Scientist: The starting design is an antibody Fv with these sequences: VH: QVQLQESGPGLVKPSQTLSLTCSFSGFSLDIPSLAVGWIRQPSGKGLEWLAYIRRRDRTSYNPSLKSRLTISKDTSKNQVSLKITSVTAADTAVYFCARLELIALDYWGQGTLVTVSS VL: DIQMTQSTSSLSASVGDRVTITCRASQRIDGFVAWYQQKPGKAVKLLIYYASKLQSGVPSRFSGSGSGTDYTLTISSLQQEDFATYFCQQQLGDTSTFGQGTKLEIK

Its target is a STAS domain-containing protein from Streptomyces: MSEDPEVLTTVTGEVRVVRVAGEFDFDTAERLVRAFDPREGGGATATVLDLSQVRFADSAFLHALLQARARHLEAGVPLVLAQPAACVVRLLEVTGTTGSFTLAGTVTAAVSAARGVSSDGPTEG

Structure prediction before any mutation:
């Protein structure tokens, strides 16, 4: 059983889906920051982070998510977190940062949400 | 109940290696969100973080001291050890071990004094 | 390396006072700040984590705030048992740095 981190990026209908799996800590923080960067999207108009296979996440992981949020907001690119694993949910809850992100229960729902925001523009609320 | 307790030599001569042990109970380092760390405090001074160790022997060290520090664990005994090589009087301090729960040190030992003196 | 600065090394106050202790980070740290209380002969106690979250079992007169580089610990009505040294700490990533400490003394 490998706990080694994996980051896989695919594009579905101009939505970039970044799937992260395994245990993420300090040694992997730079990979996450780069992988999450909206400029890595190659023309994609929205980003979905599939967090369903994350087995460990610490403050470096949350830092990478917060940086991703800030960079996506600045770039006007929607960001949706899909199906966050229990360890990610706990990290968001302990820090009280769950409300800082758009969450979806599945990758399919996240892609739909990301397209809806892109096609309608940012929410006025 | 979470408890941590430090043990150490009390007195160490300059240039020797200082060895410390943290015995803990009430949790396991097999839990990914947890780490054990070492922090020291010279008399009348502030706190200085030294190192963390977590699951799968993942470690981190204070960069200014990294060349002299080694942290390790014995999971079967619920123990964490710290070694500091080539000690000087500047290493005289109270040494604490503490548990890191994700982002903060929520339980601390009482500390053990180590004096470096010839 | 992230430096944490507590500019006030000691502070005198009376029981009942509102006390504020400040901490500045050398760079933005996304709220990864904790506050600790240290009394002689006692284990160090976590008060506040993630800048503003109250640790279980800590009295509600303690609160934390701040963002970016500037963080504060507030004691809304100082009690006799609150005379201690207070440290801020950053925990961004796998390293940790403490402020120099602020000793709170009875006036």
């Amino acid at each position: 059983m490998s706990e080694d981190p994996e980051v896989l990026t695919t594009v579905t209908g101009e939505v970039r889906v970044v799937r992260v799996a395994g245990e993420f800590d300090f040694d992997t923080a730079e990979r996450l920051v780069r992988a999450f960067d909206p400029r890595e999207g190659g023309g994609a108009t929205a980003t979905v982070l599939d967090l369903s296979q994350v087995r460990f996440a610490d403050s470096a992981f949350l830092h990478a998510l917060l940086q991703a949020r800030a960079r996506h907001l600045e770039a006007g690119v929607p960001l949706v977190l899909a199906q966050p694993a229990a360890c990610v949910v706990r990290l968001l809850e302990v820090t009280g940062t769950t409300g800082s992100f758009t969450l979806a229960g599945t990758v399919t729902a996240a892609v739909s949400a990301a397209r809806g925001v892109s096609s309608d523009g940012p929410t006025e609320g | 109940q979470v408890q941590l307790q430090e043990s150490g030599p009390g007195l160490v001569k300059p240039s020797q290696t200082l060895s410390l042990t943290c015995s803990f109970s009430g949790f396991s380092l097999d839990i990914p969100s947890l780490a054990v760390g070492w922090i020291r405090q010279p008399s009348g001074k502030g706190l200085e973080w030294l190192a963390y160790i977590r699951r799968r022997d993942r470690t981190s060290y204070n960069p200014s001291l990294k060349s002299r520090l080694t942290i390790s664990k014995d999971t079967s005994k619920n123990q964490v050890s710290l070694k500091i090589t080539s000690v000087t009087a500047a290493d005289t301090a109270v040494y604490f071990c503490a548990r890191l729960e994700l982002i903060a040190l929520d339980y601390w030992g009482q500390g053990t004094l180590v004096t470096v003196s010839s | 390396d992230i430096q944490m600065t507590q500019s006030t090394s000691s502070l005198s106050a009376s029981v009942g006072d509102r006390v504020t202790i400040t901490c500045r980070a050398s760079q933005r740290i996304d709220g990864f700040v904790a506050w600790y209380q240290q009394k002689p002969g006692k284990a160090v106690k976590l008060l506040i984590y993630y800048a503003s979250k109250l640790q279980s079992g800590v009295p509600s007169r303690f609160s934390g705030s701040g963002s970016g580089t500037d963080y504060t610990l507030t004691i809304s009505s100082l009690q006799q048992e609150d005379f201690a040294t207070y440290f801020c700490q950053q925990q961004l990533g796998d390293t940790s740095t403490f402020g120099q400490g602020t000793k709170l003394e009875i006036k």

With each chain numbered sequentially, how does the antibody sit?

Colleague: VL lies against the target's helices, covering Ser59, Leu62 and His63 and reaching Thr95 and Thr97. CDR-H3 meets target Arg90, Leu91 and Val94, while CDR-H2 arginines touch Phe56 and pair with Glu3, Glu23 and Asp25 in the target's loops. The structures and the effect of each replacement are inferred from predictions, not measured.

Scientist: VL Lys53, in CDR-L2, just brushes target Thr95 and Gly96. What does Lys53→Tyr do?

Colleague: The modelled interaction gets far weaker, and the mutant cannot be placed reliably. A rigid ring may not fit where a flexible lysine can bend away. The start remains the working design.

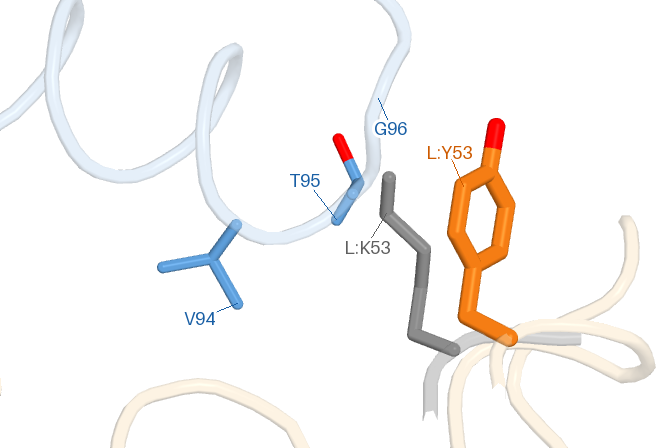
VL Lys53→Tyr near target Val94, Thr95 and Gly96, with the old side chain gray, the new one orange and target residues blue. In every panel, a dashed line is a polar contact in that particular model; the discussion ignores those that don't recur across predictions.

Scientist: VH Ser33, in CDR-H1, grazes target Phe56. How about Ser33→Val?

Colleague: It is disfavored by the calculation, so serine stays. There is no dependable structure to explain why, though a branched, nonpolar group may be a poor neighbor for target Arg90.

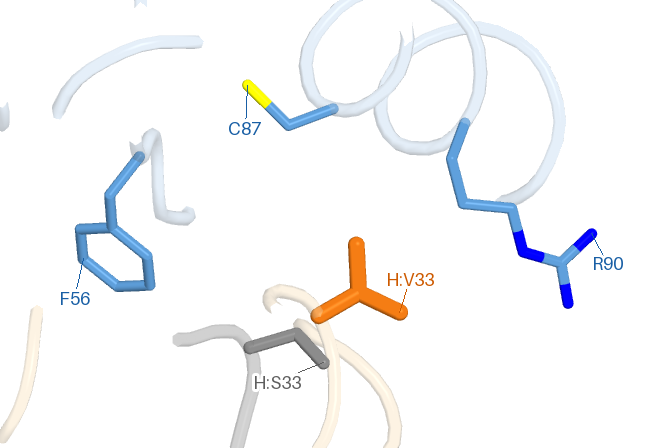
VH Ser33→Val with target Phe56, Cys87 and Arg90.

Scientist: VL Phe32, in CDR-L1, rests against target Ser59, Leu62 and His63. What happens with Phe32→Thr?

Colleague: That mutant is expected to be a much weaker binder and is set aside. Its placement is uncertain, but threonine is probably too small and polar to cover the helix surface as the ring does.

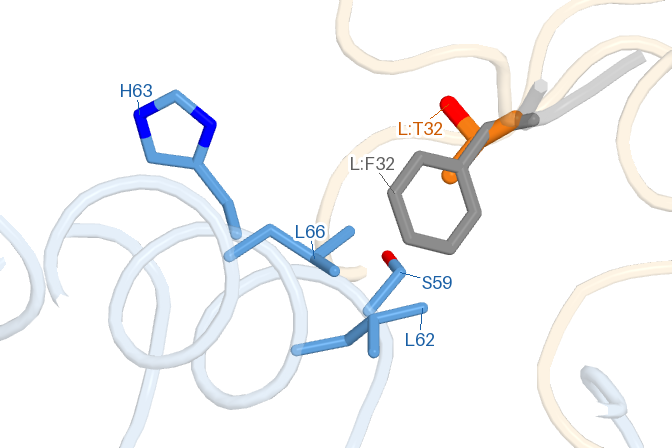
VL Phe32→Thr with target Ser59, Leu62, His63 and Leu66.

Scientist: In the same loop, VL Asp30 hydrogen-bonds to target His63. And Asp30→Ser?

Colleague: The modelled interaction gets stronger, and this becomes the working design. Serine keeps the hydrogen bond and also nestles against His63, suggesting that a small, neutral group fits more closely. Elsewhere, VL Leu92 gains contact with target Phe26, while VH Arg55 loses its salt bridge to target Glu23 and VH Ile103 leaves target Ser59.

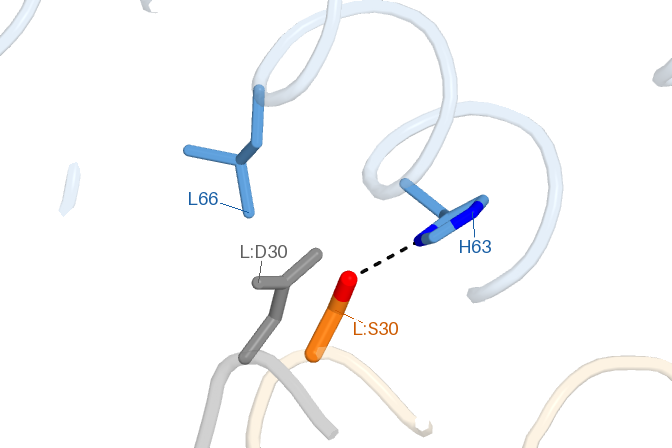
VL Asp30→Ser with target His63 and Leu66.

Scientist: VL Tyr49, a framework residue, now only skims target Val94. Does Tyr49→Gln matter?

Colleague: It is expected to reduce affinity, so tyrosine is kept. Glutamine touches Val94 just as lightly. The VH Arg55 and Ile103 contacts return, but VL Ser30 loses its close fit against target His63. Tyrosine may therefore help set how the whole antibody sits.

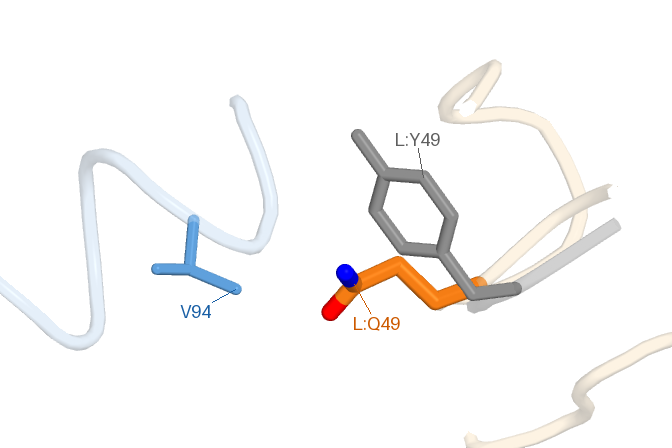
VL Tyr49→Gln beside target Val94.

Scientist: VL Leu92, in CDR-L3, lies against target Phe26, Ser59 and His63. What of Leu92→Asp?

Colleague: The calculation strongly disfavors it and gives no trustworthy arrangement. Burying a carboxylate beside a phenyl ring would probably cost it favorable interactions with water and sacrifice hydrophobic contact. Leucine stays.

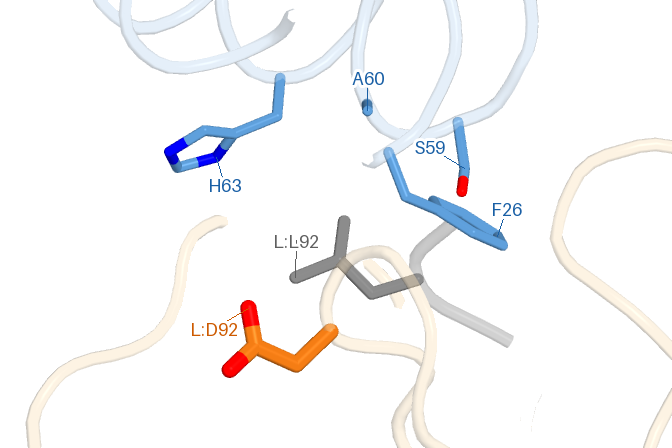
VL Leu92→Asp with target Phe26, Ser59, Ala60 and His63.

Scientist: VH Ser33 has no consistent target contact in the working design. What about Ser33→Asp?

Colleague: This replacement is expected to enhance affinity and is carried forward alongside VL Ser30. Aspartate forms a salt bridge with target Arg90. Complementary charge, which neither serine nor valine offers, is the likely reason.

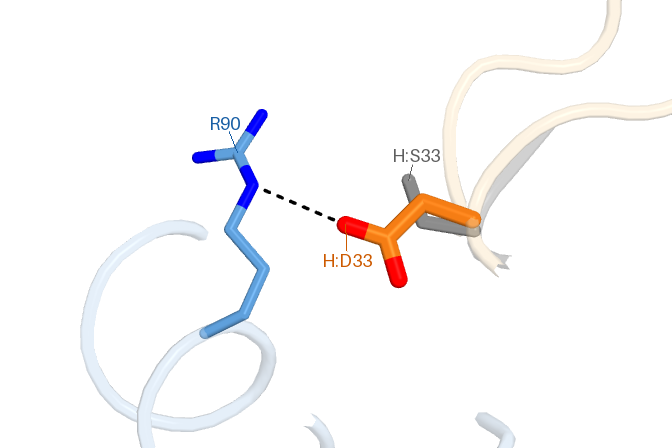
VH Ser33→Asp beside target Arg90.

Scientist: VH Arg58, in CDR-H2, currently makes a salt bridge with target Glu23. How does Arg58→Tyr fare?

Colleague: The mutant is expected to be a weaker binder, so arginine remains. Tyrosine leans against target Asp25 but cannot form the salt bridge. This acidic loop seems to prefer a positive partner to a neutral ring.

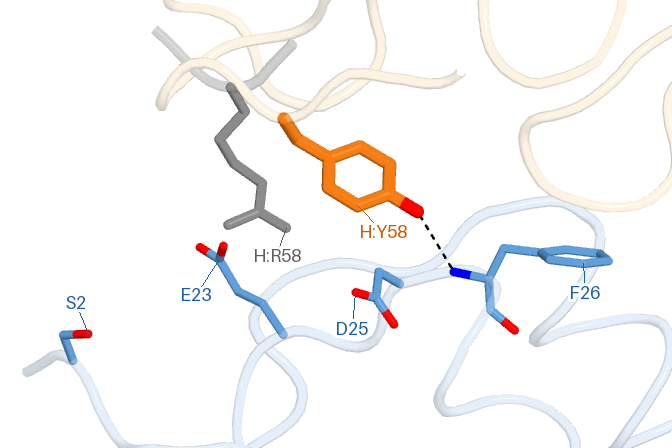
VH Arg58→Tyr with target Glu23, Asp25 and Phe26.

Scientist: VL Ser30 both touches and hydrogen-bonds to target His63. What follows from Ser30→Arg?

Colleague: The modelled interaction gets much weaker, and serine is retained. The complex is too uncertain to read contacts from. Arginine is much longer than serine or aspartate, so it may crowd the helix, and its charge may be unwelcome beside histidine.

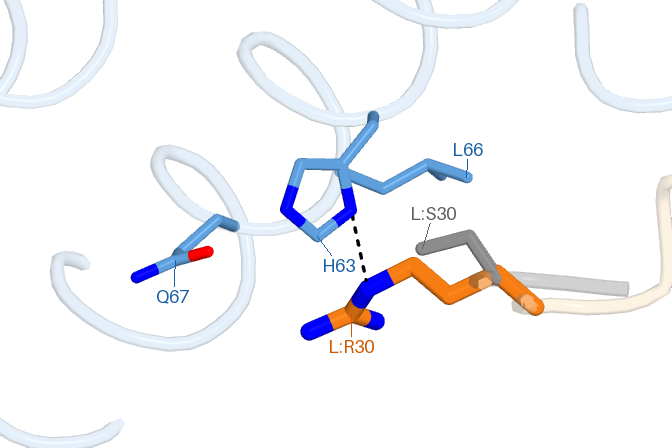
VL Ser30→Arg with target His63, Leu66 and Gln67.

Scientist: VL Leu92 now rests mainly on target His63. What does Leu92→Thr give?

Colleague: It is expected to reduce affinity sharply, so it is dropped. No reliable binding geometry emerges. Threonine is neutral, so charge alone cannot explain both results here; losing leucine's reach and nonpolar surface could.

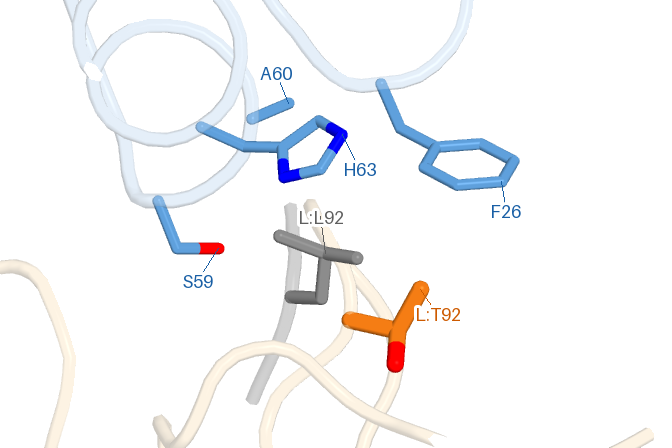
VL Leu92→Thr with target Phe26, Ser59, Ala60 and His63.

Scientist: VL Phe32 still covers target Ser59, Leu62 and His63. And Phe32→Trp?

Colleague: That is heavily disfavored by the calculation, which cannot settle the antibody in place. The larger ring may not fit. Taken with threonine, this suggests a site matched to the size and shape of phenylalanine, which stays.

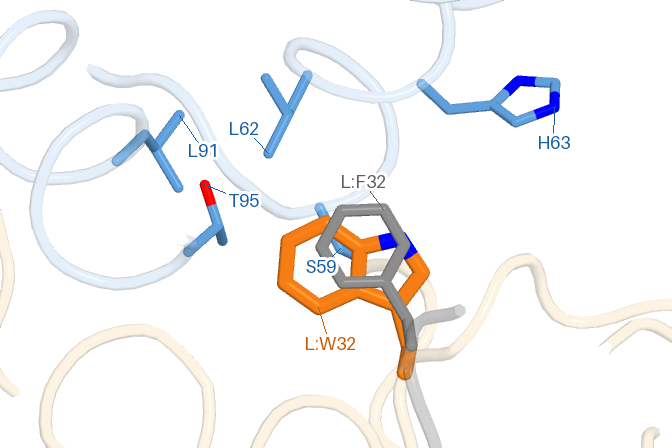
VL Phe32→Trp with target Ser59, Leu62, His63, Leu91 and Thr95.

Scientist: VL Ile29, in CDR-L1, makes only glancing contact with target His63. How about Ile29→Gln?

Colleague: The modelled interaction gets weaker, so isoleucine is kept. Glutamine finds no lasting partner on the target. VH Ile103 loses a contact it has with target Val94 in the working design, and VL Asp94 moves away from target Asp25. The effect looks indirect: isoleucine may brace the loop carrying VL Ser30 and Phe32.

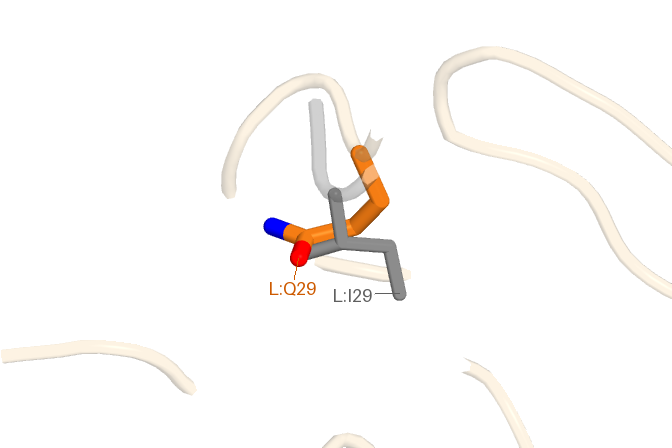
VL Ile29→Gln, with no target residue near enough to draw.

Scientist: VL Tyr50, in CDR-L2, spans target Thr95 and Thr97. What happens with Tyr50→Leu?

Colleague: A weaker binder is expected, and tyrosine stays. Leucine holds Thr95 but no longer reaches Thr97. VH Glu101 also loses its salt bridge to target Arg90, and VH Ile103 its contact with target Val94. The broad ring probably helps seat this whole stretch of the target.

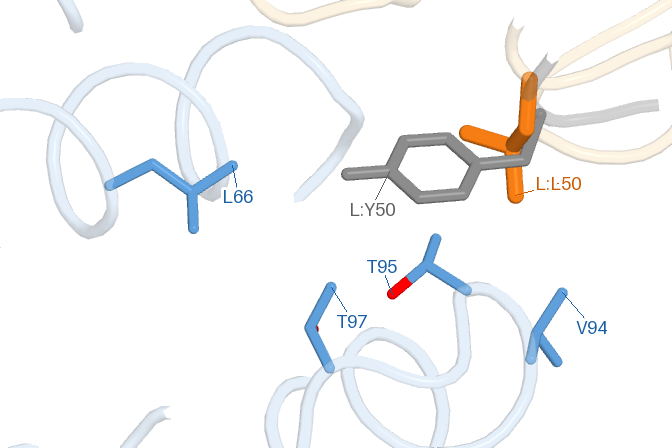
VL Tyr50→Leu with target Leu66, Val94, Thr95 and Thr97.

Scientist: Back at VL Leu92, against target His63, what does Leu92→Asn do?

Colleague: The calculation disfavors it by a wide margin, leaving the working design unchanged. The mutant has no well-defined placement. Asparagine is close to leucine in size but polar, so along with aspartate and threonine it points to a need for hydrophobic surface.

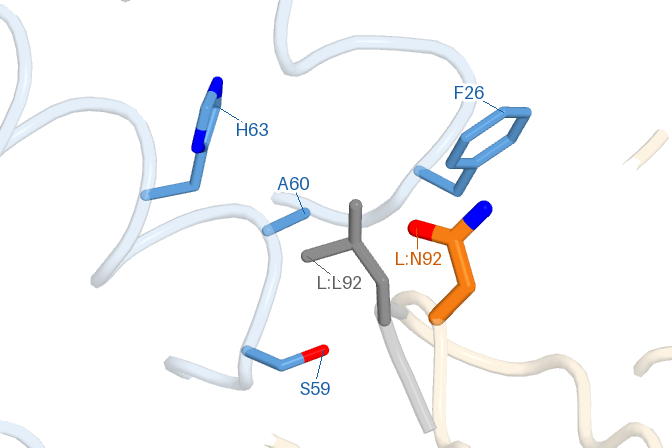
VL Leu92→Asn with target Phe26, Ser59, Ala60 and His63.

Scientist: VL Thr95, in CDR-L3, makes no persistent contact with the target. What about Thr95→Arg?

Colleague: It is favored by the calculation and joins the working design. Arginine lies along target Phe26 and forms a salt bridge with target Asp27, so its length and positive charge probably both help. Neighboring VL Asp94 trades one nearby like charge for another, leaving target Asp25 and approaching target Asp58.

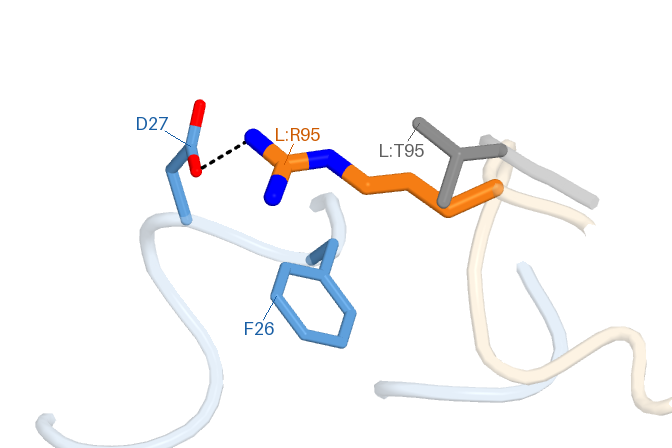
VL Thr95→Arg with target Phe26 and Asp27.

Scientist: Which design comes out best overall?

Colleague: The one with VH Ser33→Asp + VL Asp30→Ser + VL Thr95→Arg. It is expected to be a much stronger binder than the start, and its interface is predicted with confidence. Its sequences are: VH: QVQLQESGPGLVKPSQTLSLTCSFSGFSLDIPDLAVGWIRQPSGKGLEWLAYIRRRDRTSYNPSLKSRLTISKDTSKNQVSLKITSVTAADTAVYFCARLELIALDYWGQGTLVTVSS VL: DIQMTQSTSSLSASVGDRVTITCRASQRISGFVAWYQQKPGKAVKLLIYYASKLQSGVPSRFSGSGSGTDYTLTISSLQQEDFATYFCQQQLGDRSTFGQGTKLEIK

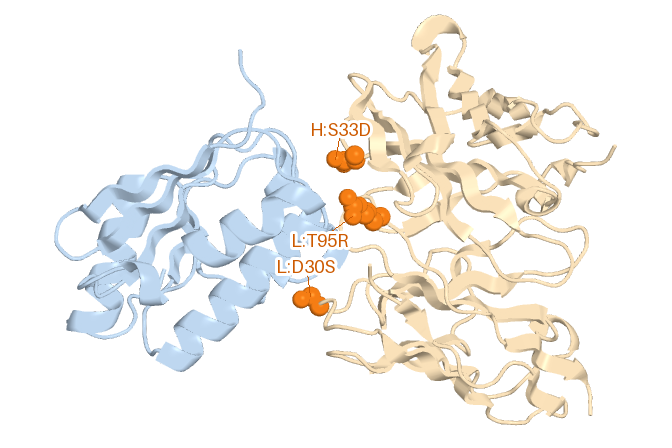
The whole final complex, with the target pale blue, the binder pale orange and the side chains that differ from the start as orange spheres.

Scientist: So what does this target want from a binder?

Colleague: The predictions favor a close fit around target Ser59, Leu62 and His63: a phenyl ring at VL 32, a hydrophobic leucine at VL 92 and a small, neutral hydrogen-bonding group at VL 30. The backbone at VL Gln91 and Gly93 adds hydrogen bonds to target Ser59. Nearby, VL Tyr50 supplies a broad ring for target Thr95 and Thr97, while nonpolar VH Leu102 and Ile103 cover target Val94, although no mutant tests those two.

Around that core, they favor complementary charges: acidic VH Asp33 and Glu101 for target Arg90, VH Arg58 for target Glu23 and Asp25, and VL Arg95 for target Asp27.

They argue against polar groups at VL 92, a smaller or larger side chain at VL 32, arginine at VL 30, tyrosine at VL 53 or VH 58, and valine at VH 33. They also favor keeping VL Ile29 and Tyr49, since a residue with little direct contact may still support the interface.